# Minibinder design against a Cyanovirin-N domain-containing protein

Target, from Hypholoma sublateritium (possibly one domain of the protein): MLVRNTFLALVVLAYGGGAASVPGVADVVAGSTAAASSNITALKEVGLNIFGIEIGSRNQATVAWDSSLNPCSHFVPVAQPGAYECGRRFTISRQEGFTLEGCGGNMVIHQNGRLWGRCVRAIGHFACTNSATISTRLHCQQ

Starting design, 75 residues: SEEEREIAEQVERMMEENRQMVILYVLEQNGKEELAPDSKAAEEWVKKNGAESLERLREKLKKVLRRQRREARQQ

Predicted structure:
């Protein structure tokens, strides 16, 4: 059974604990998803290149790419085969300073040391030229 | 109006949450693609020279959000 947007609820709620009551996890998820979808659509309509980040494997190496692009021609290296993949900087769509974090647990993307987006498991398989394949492991978004 | 205030606040949140993409957009609109959008040089350039481009972007976003709200009301 795939864990899709059944994200691990980080208790953002406990984070805000002194000020106001925080909505329940379901409310936060629903509100965030709806607002994020509407905002992303507006940003794309005015010409911003809003993207998600896919994390996957190519020849056992860790690679990343813009979720809107074909990974066969747009992947960037993150880690060599067998290497620890968190904390390594990579660039997507001219945006620098991304790192994968949370290895061994709930994985996220940081940008320049700040939380950029959260990752969920994703499944994808791309047959590239020269018999290379890329398989998706994570989809990450703001 | 209250709706316009809410839309303006939403636009500011969107632009702040997507700061590097907004900087990149402004740089591209002004032919400054050589500057890295997360660099101090790019931030300084946009602060000094980007106000007009930023305001045009705000107005475009407001227009899209007004349309989205109208469409949501018509269901």
């Amino acid at each position: 059974m795939l864990v899709r947007n059944t994200f691990l609820a980080l208790v953002v709620l406990a984070y805000g604990g002194g000020a106001a009551s925080v909505p329940g996890v379901a409310d936060v998820v629903a509100g965030s998803t709806a607002a994020a979808s509407s905002n992303i659509t507006a940003l794309k309509e005015v010409g911003l290149n809003i993207f998600g980040i896919e994390i996957g494997s190519r020849n056992q190496a860790t690679v990343a790419w813009d979720s809107s692009l074909n990974p066969c021609s747009h992947f960037v290296p993150v880690a060599q085969p067998g290497a620890y993949e968190c904390g390594r900087r990579f660039t997507i769509s001219r945006q620098e300073g991304f790192t994968l974090e949370g290895c061994g647990g709930n994985m996220v993307i940081h940008q320049n040391g700040r939380l950029w987006g959260r990752c969920v498991r994703a499944i994808g398989h791309f047959a590239c030229t020269n018999s290379a394949t890329i398989s998706t492991r994570l989809h990450c978004q703001q | 109006s209250e709706e316009e205030r809410e839309i303006a606040e939403q636009v500011e949140r969107m632009m702040e949450e997507n700061r590097q993409m907004v900087i990149l957009y402004v740089l591209e609109q002004n032919g400054k693609e050589e500057l890295a959008p997360d660099s101090k040089a790019a931030e300084e350039w946009v602060k000094k020279n980007g106000a007009e481009s930023l305001e045009r972007l705000r107005e475009k976003l407001k227009k899209v959000l007004r349309r989205q709200r109208r469409e949501a009301r018509q269901q």

The target site comprised a helix spanning S38 to V46, the adjoining G47–I50 loop, and a strand-and-loop patch including R94, Q95, E96, Q111 and R114. The binder met it with three helices and a connecting loop. All structures and binding effects here were computed, and none was measured.

Each design was compared with the baseline, the best one up to that point. Substitutions are always in the binder.

## The binder's helical face

Binding after M21->I and L61->Y was predicted to be much weaker. M21 had rested against target N49, I50 and Q95, and L61 against target A42, L43 and V46. The variant could not be placed reliably, perhaps because a branched isoleucine or bulky tyrosine crowded these surfaces.

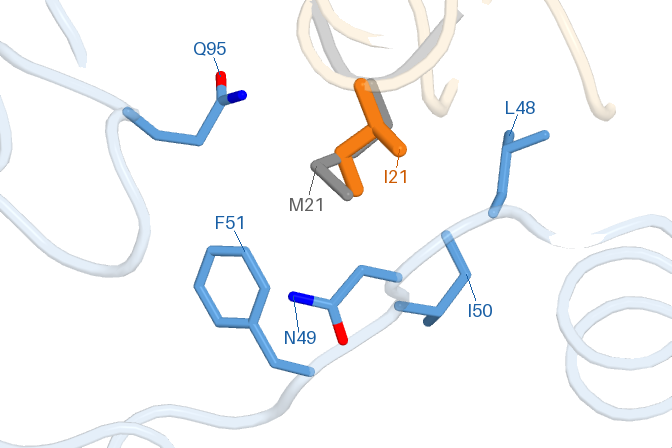
M21->I overlaid on the earlier pose, with the old side chain gray, the new one orange, and target residues including N49, I50 and Q95 blue. The close-ups each come from a single predicted structure, whose polar contacts are dashed; a bond that most other predictions lack is treated as absent in the text.

With M21->A and A41->K, predicted recognition improved greatly, and this became the baseline. A21 traded methionine's contacts for one with target L48, while position 41 stayed off the interface. Binder S39 gained a hydrogen bond to target E96, and binder Q20, formerly bonded to target Q111, now lay against target Q95 and E96, bonding to the latter's backbone. The smaller side chain may have let the binder settle differently, though neither substitution was tested alone.

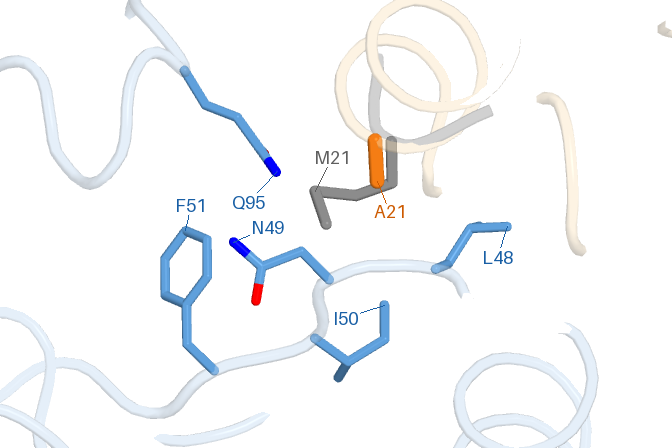
M21->A beside target L48, N49, I50 and Q95.

Q20->R with V64->F seemed, in the prediction, to diminish affinity sharply. No dependable pose emerged. Arginine may have disrupted Q20's fit against target Q95 and E96, or phenylalanine may have been too large for valine's place against target A42 and E45.

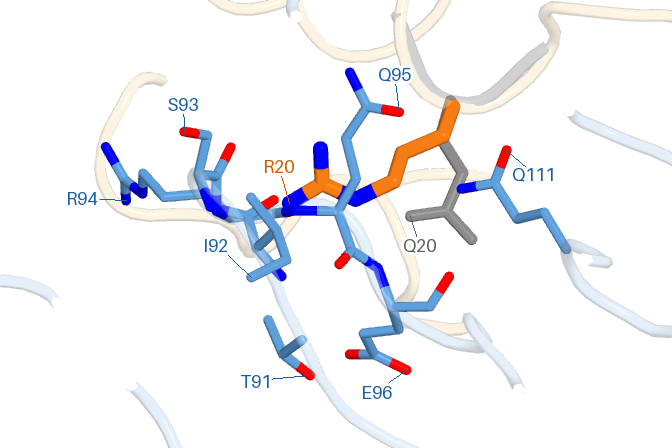
Q20->R overlaid on the earlier pose, near target Q95, E96 and Q111.

## Helical positions in and around the interface

R19->I with R56->K was predicted to be strongly affinity-reducing. Neither arginine had engaged the target consistently, and I19 only grazed target F7. Yet the pose shifted, separating binder E16, N18 and Q20 from target R114, Q142 and Q95, respectively.

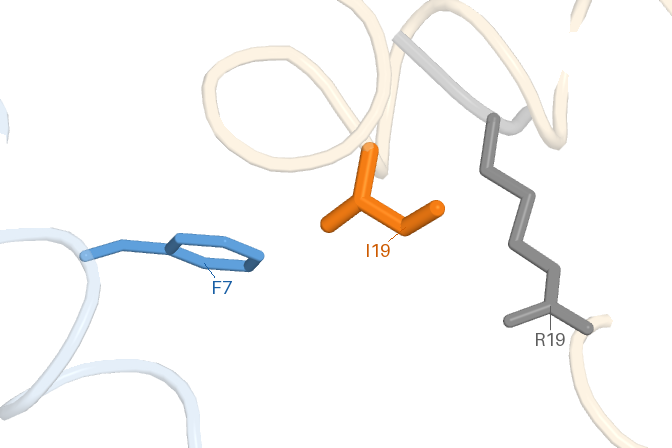
R19->I beside target F7.

Versus the baseline, R19->I with K40->E was expected to bind far worse. I19 again brushed target F7, and position 40 remained uninvolved. Binder E16 lost its salt bridge to target R114, and binder Q20 its hold on target E96. The repeat cast suspicion on I19, although its own contacts did not explain the loss.

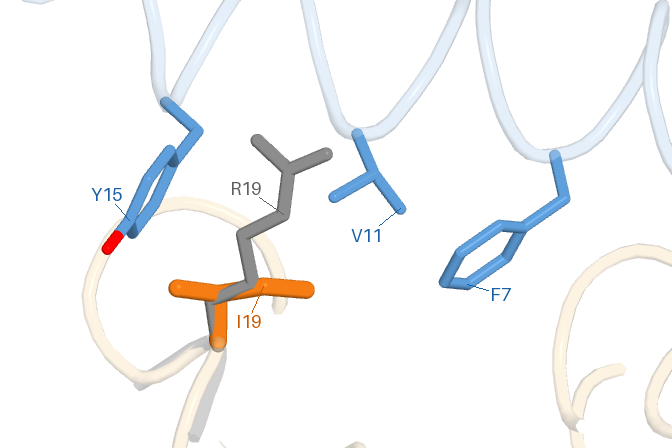
R19->I near target F7, V11 and Y15, with the old binder overlaid on the new pose.

Bearing Q10->M and K60->E, the binder was predicted to bind far less strongly. Methionine could not reproduce Q10's hydrogen bond to target N39. E60 kept lysine's contact with target V46, but brought a negative charge to a helix facing target E45. Binder Q20 also left target Q95 and E96.

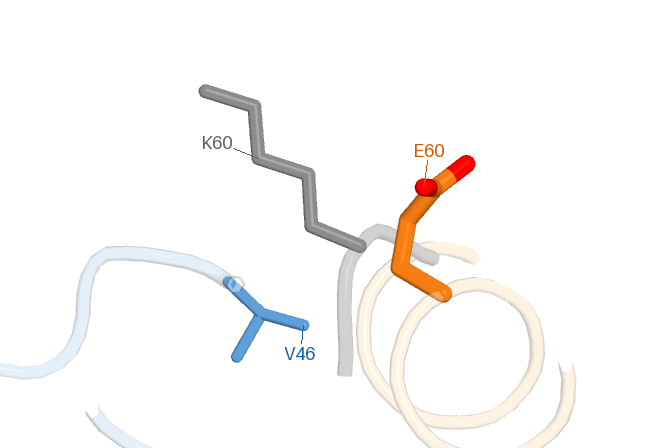
K60->E beside target V46.

Modelled binding after A21->E and L65->E was much weaker. A21 had sat against target L48, while L65 had skimmed target N39 and A42. The complex became uncertain, plausibly because a carboxylate is costly to bury beside a nonpolar side chain.

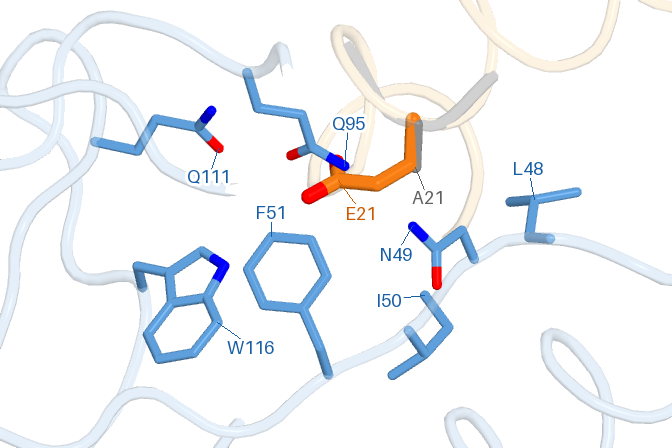
A21->E overlaid on the earlier pose, near target L48, I50 and Q95.

## The target's R94–E96 patch and its neighbors

With A36->E and S39->H, predicted recognition deteriorated markedly. A36 had lightly touched target R94 and E96, and S39 had hydrogen-bonded to E96 through both backbone and side chain. Neither replacement held the target, and binder Q20 lost its contacts too. Added bulk, or another acid near target E96, may have displaced the loop.

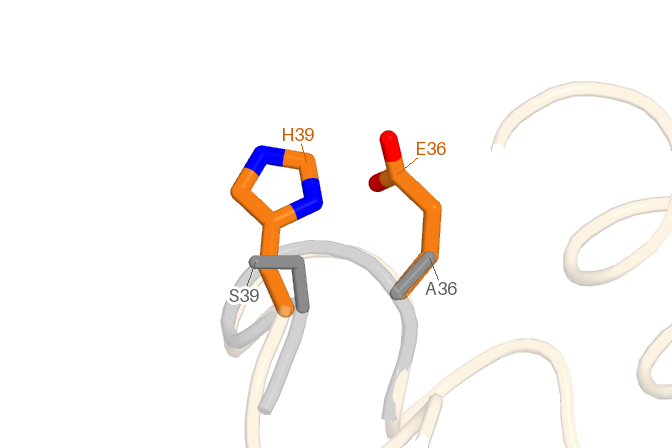
S39->H and A36->E, with the old binder overlaid on the new pose and no target residue close enough to draw.

E16->K with E33->D seemed to leave predicted affinity about intact, and the baseline was retained. K16 gave up glutamate's contact with target M1 and salt bridge to target R114, suggesting that these were dispensable. D33 preserved the hydrogen bond to target R94, as suits a bond made through backbone. Binder L35 gained a similar bond, while binder S39 lost one to target E96.

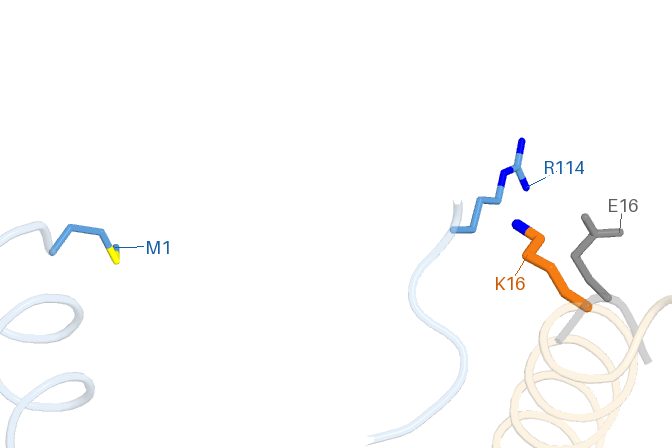
E16->K with target M1 and R114.

L24->Y with E34->R was computed to be strongly affinity-reducing. Leucine had nestled against target R94 and Q95, whereas tyrosine only grazed Q95. R34 lost glutamate's slight contact with target R94, and binder Q20 disengaged. An oversized ring or repulsion between arginines could have been responsible.

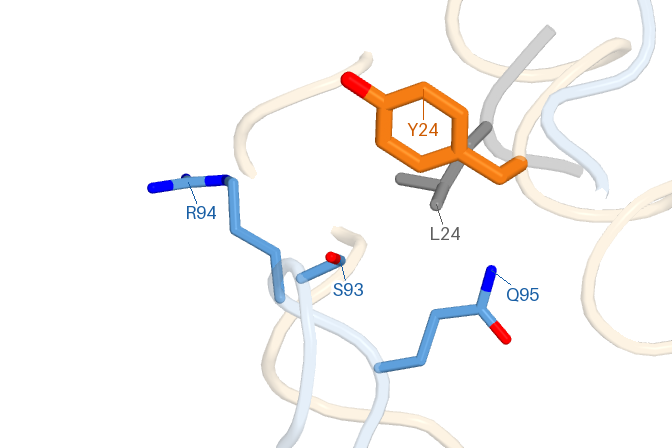
L24->Y beside target S93, R94 and Q95.

Against the baseline, E16->A with Q20->H was predicted to bind far worse. A16 made no lasting contact, and H20 left target Q95 and E96 for W116. Binder N18 also lost its hydrogen bond to target Q142. Since losing E16's contacts had been tolerated earlier, histidine was the likelier cause.

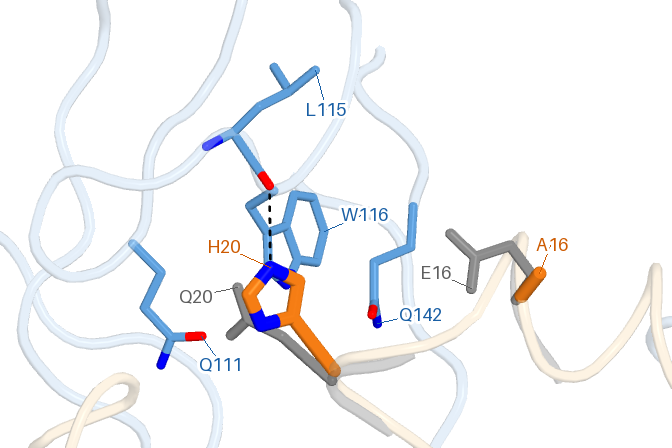
Q20->H and E16->A near target Q111, W116 and Q142, with the old binder overlaid on the new pose.

## The binder's leucines and loops

Carrying L24->K and L61->F, the binder was expected to bind much less strongly, and its placement was unresolved. Lysine put a positive charge where leucine had met target R94 and Q95. Phenylalanine, like tyrosine before it, may have overfilled the space against target A42, L43 and V46.

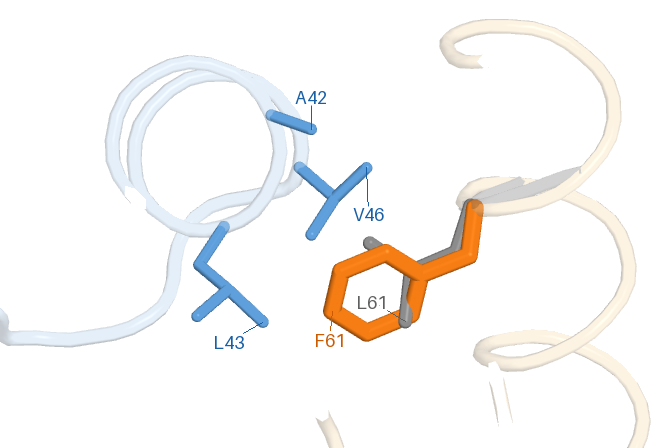
L61->F overlaid on the earlier pose, beside target A42, L43 and V46.

Binding after P37->G and W45->F was computed to be far weaker. Proline had brushed target R94 and E96, while glycine grazed target N112 in a shifted pose. Position 45 stayed off the interface, but binder E16, N18 and Q20 all lost contacts. A looser loop or altered packing within the binder could account for this.

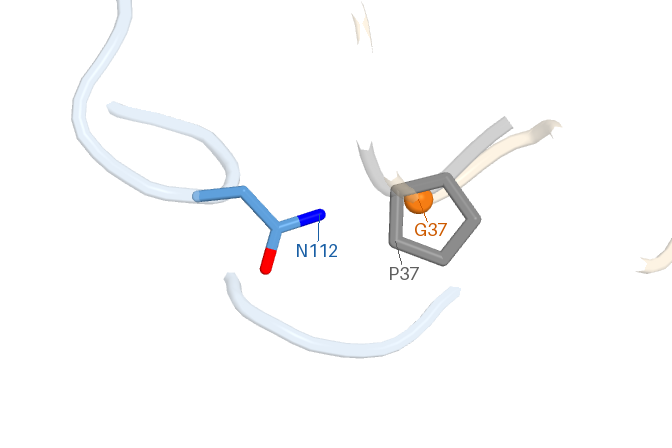
P37->G near target N112, with the old binder overlaid on the new pose.

With N18->I and D38->L, predicted recognition deteriorated severely, leaving no trustworthy pose. N18 had touched target L43 and hydrogen-bonded to target Q142, and D38 had lain at the edge of target E96. Both replacements were hydrophobic and could offer no side-chain hydrogen bond to these polar partners.

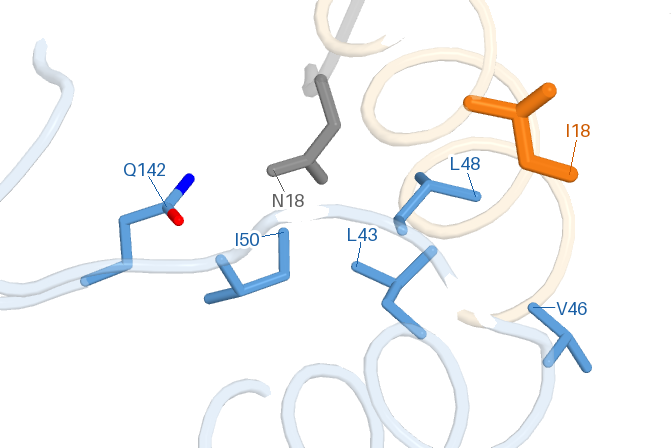
N18->I overlaid on the earlier pose, near target L43, I50 and Q142.

## Around target E96

Q20->R with S39->P seemed to diminish modelled affinity greatly. Both original residues had hydrogen-bonded to target E96. In a shifted pose, R20 lay against target Q142, which lost its bond to binder N18, and P39 merely brushed target R114. Proline lacks both serine's hydroxyl and its backbone NH, which may have freed the loop.

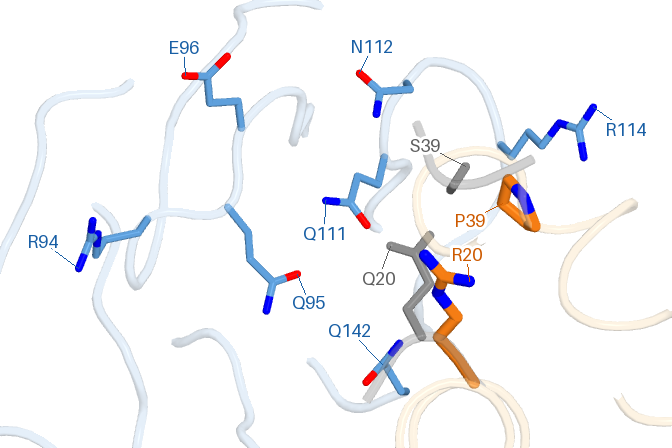
Q20->R and S39->P among target R94, Q95, E96, R114 and Q142.

D38->S with A51->E was predicted to be affinity-enhancing, and this became the baseline. Where aspartate had hardly touched target E96, serine sat against it and formed a hydrogen bond. Position 51 made no lasting contact either way. Binder L35 gained a backbone bond to target R94, while the bonds from binder E16 to target R114 and binder S39's side chain to target E96 disappeared. Exchanging a repelling charge for a small donor probably helped, although it was not tested alone.

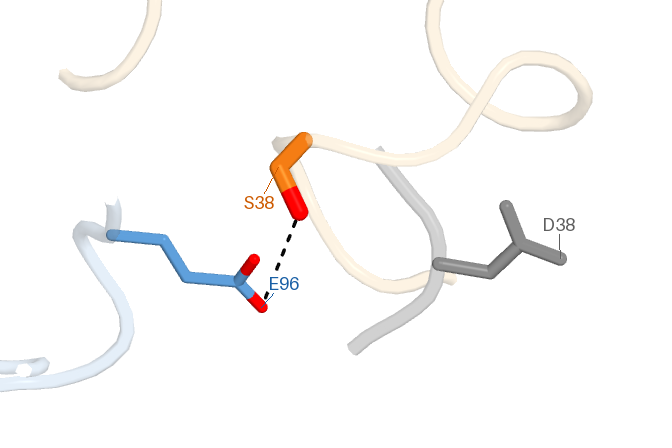
D38->S beside target E96, with the old binder overlaid on the new pose.

Versus that baseline, Q20->H with Y25->V was predicted to bind far worse. H20 bonded to target Q111 instead of the E96 backbone. V25 kept contact with target L48 but lost tyrosine's reach to G47. Binder N18 and P37 also parted from target Q142 and R94, respectively.

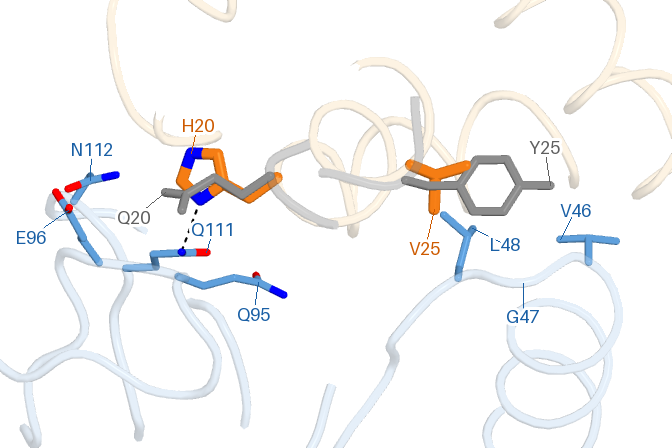
Q20->H and Y25->V with target G47, L48, Q95, E96 and Q111.

## What the target wants

The best design carried M21->A, D38->S, A41->K and A51->E, and was predicted to bind far better than the start, with a confidently modelled interface.

Final sequence: SEEEREIAEQVERMMEENRQAVILYVLEQNGKEELAPSSKKAEEWVKKNGEESLERLREKLKKVLRRQRREARQQ

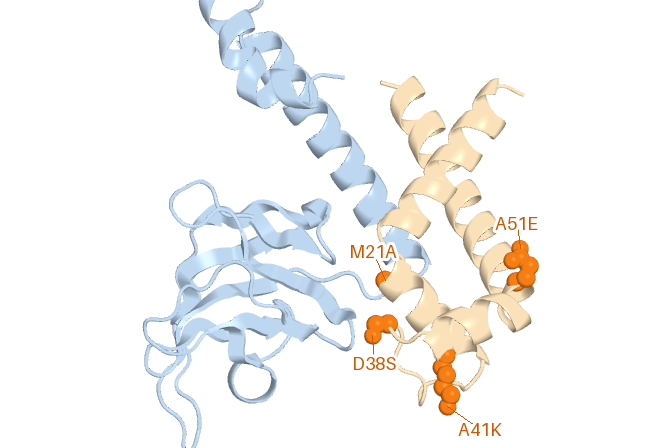
The final complex, with the target pale blue, the binder pale orange and side chains changed from the start as orange spheres.

The predictions favored aliphatic binder residues, M14, L57, L61 and V64, against the target's helix. Around them, binder Q10 and Q68 hydrogen-bonded to target N39 and S38, and binder R67 paired with target E45. Beside target L48, they favored a small residue at binder position 21 and tyrosine at 25.

At target R94–E96, the preferred binder offered glutamine at 20, leucine at 24, proline at 37 and a small neutral donor at 38, with backbone bonds from 33 and 35. Binder N18 added a polar link to target Q142, whereas the salt bridge to target R114 appeared optional.

The predictions argued against aromatics at binder positions 24, 61 and 64, charge at 21 or 24, arginine or histidine at 20, isoleucine at 19, and histidine or proline at 39. Because substitutions always came in pairs, each of these preferences remains an inference.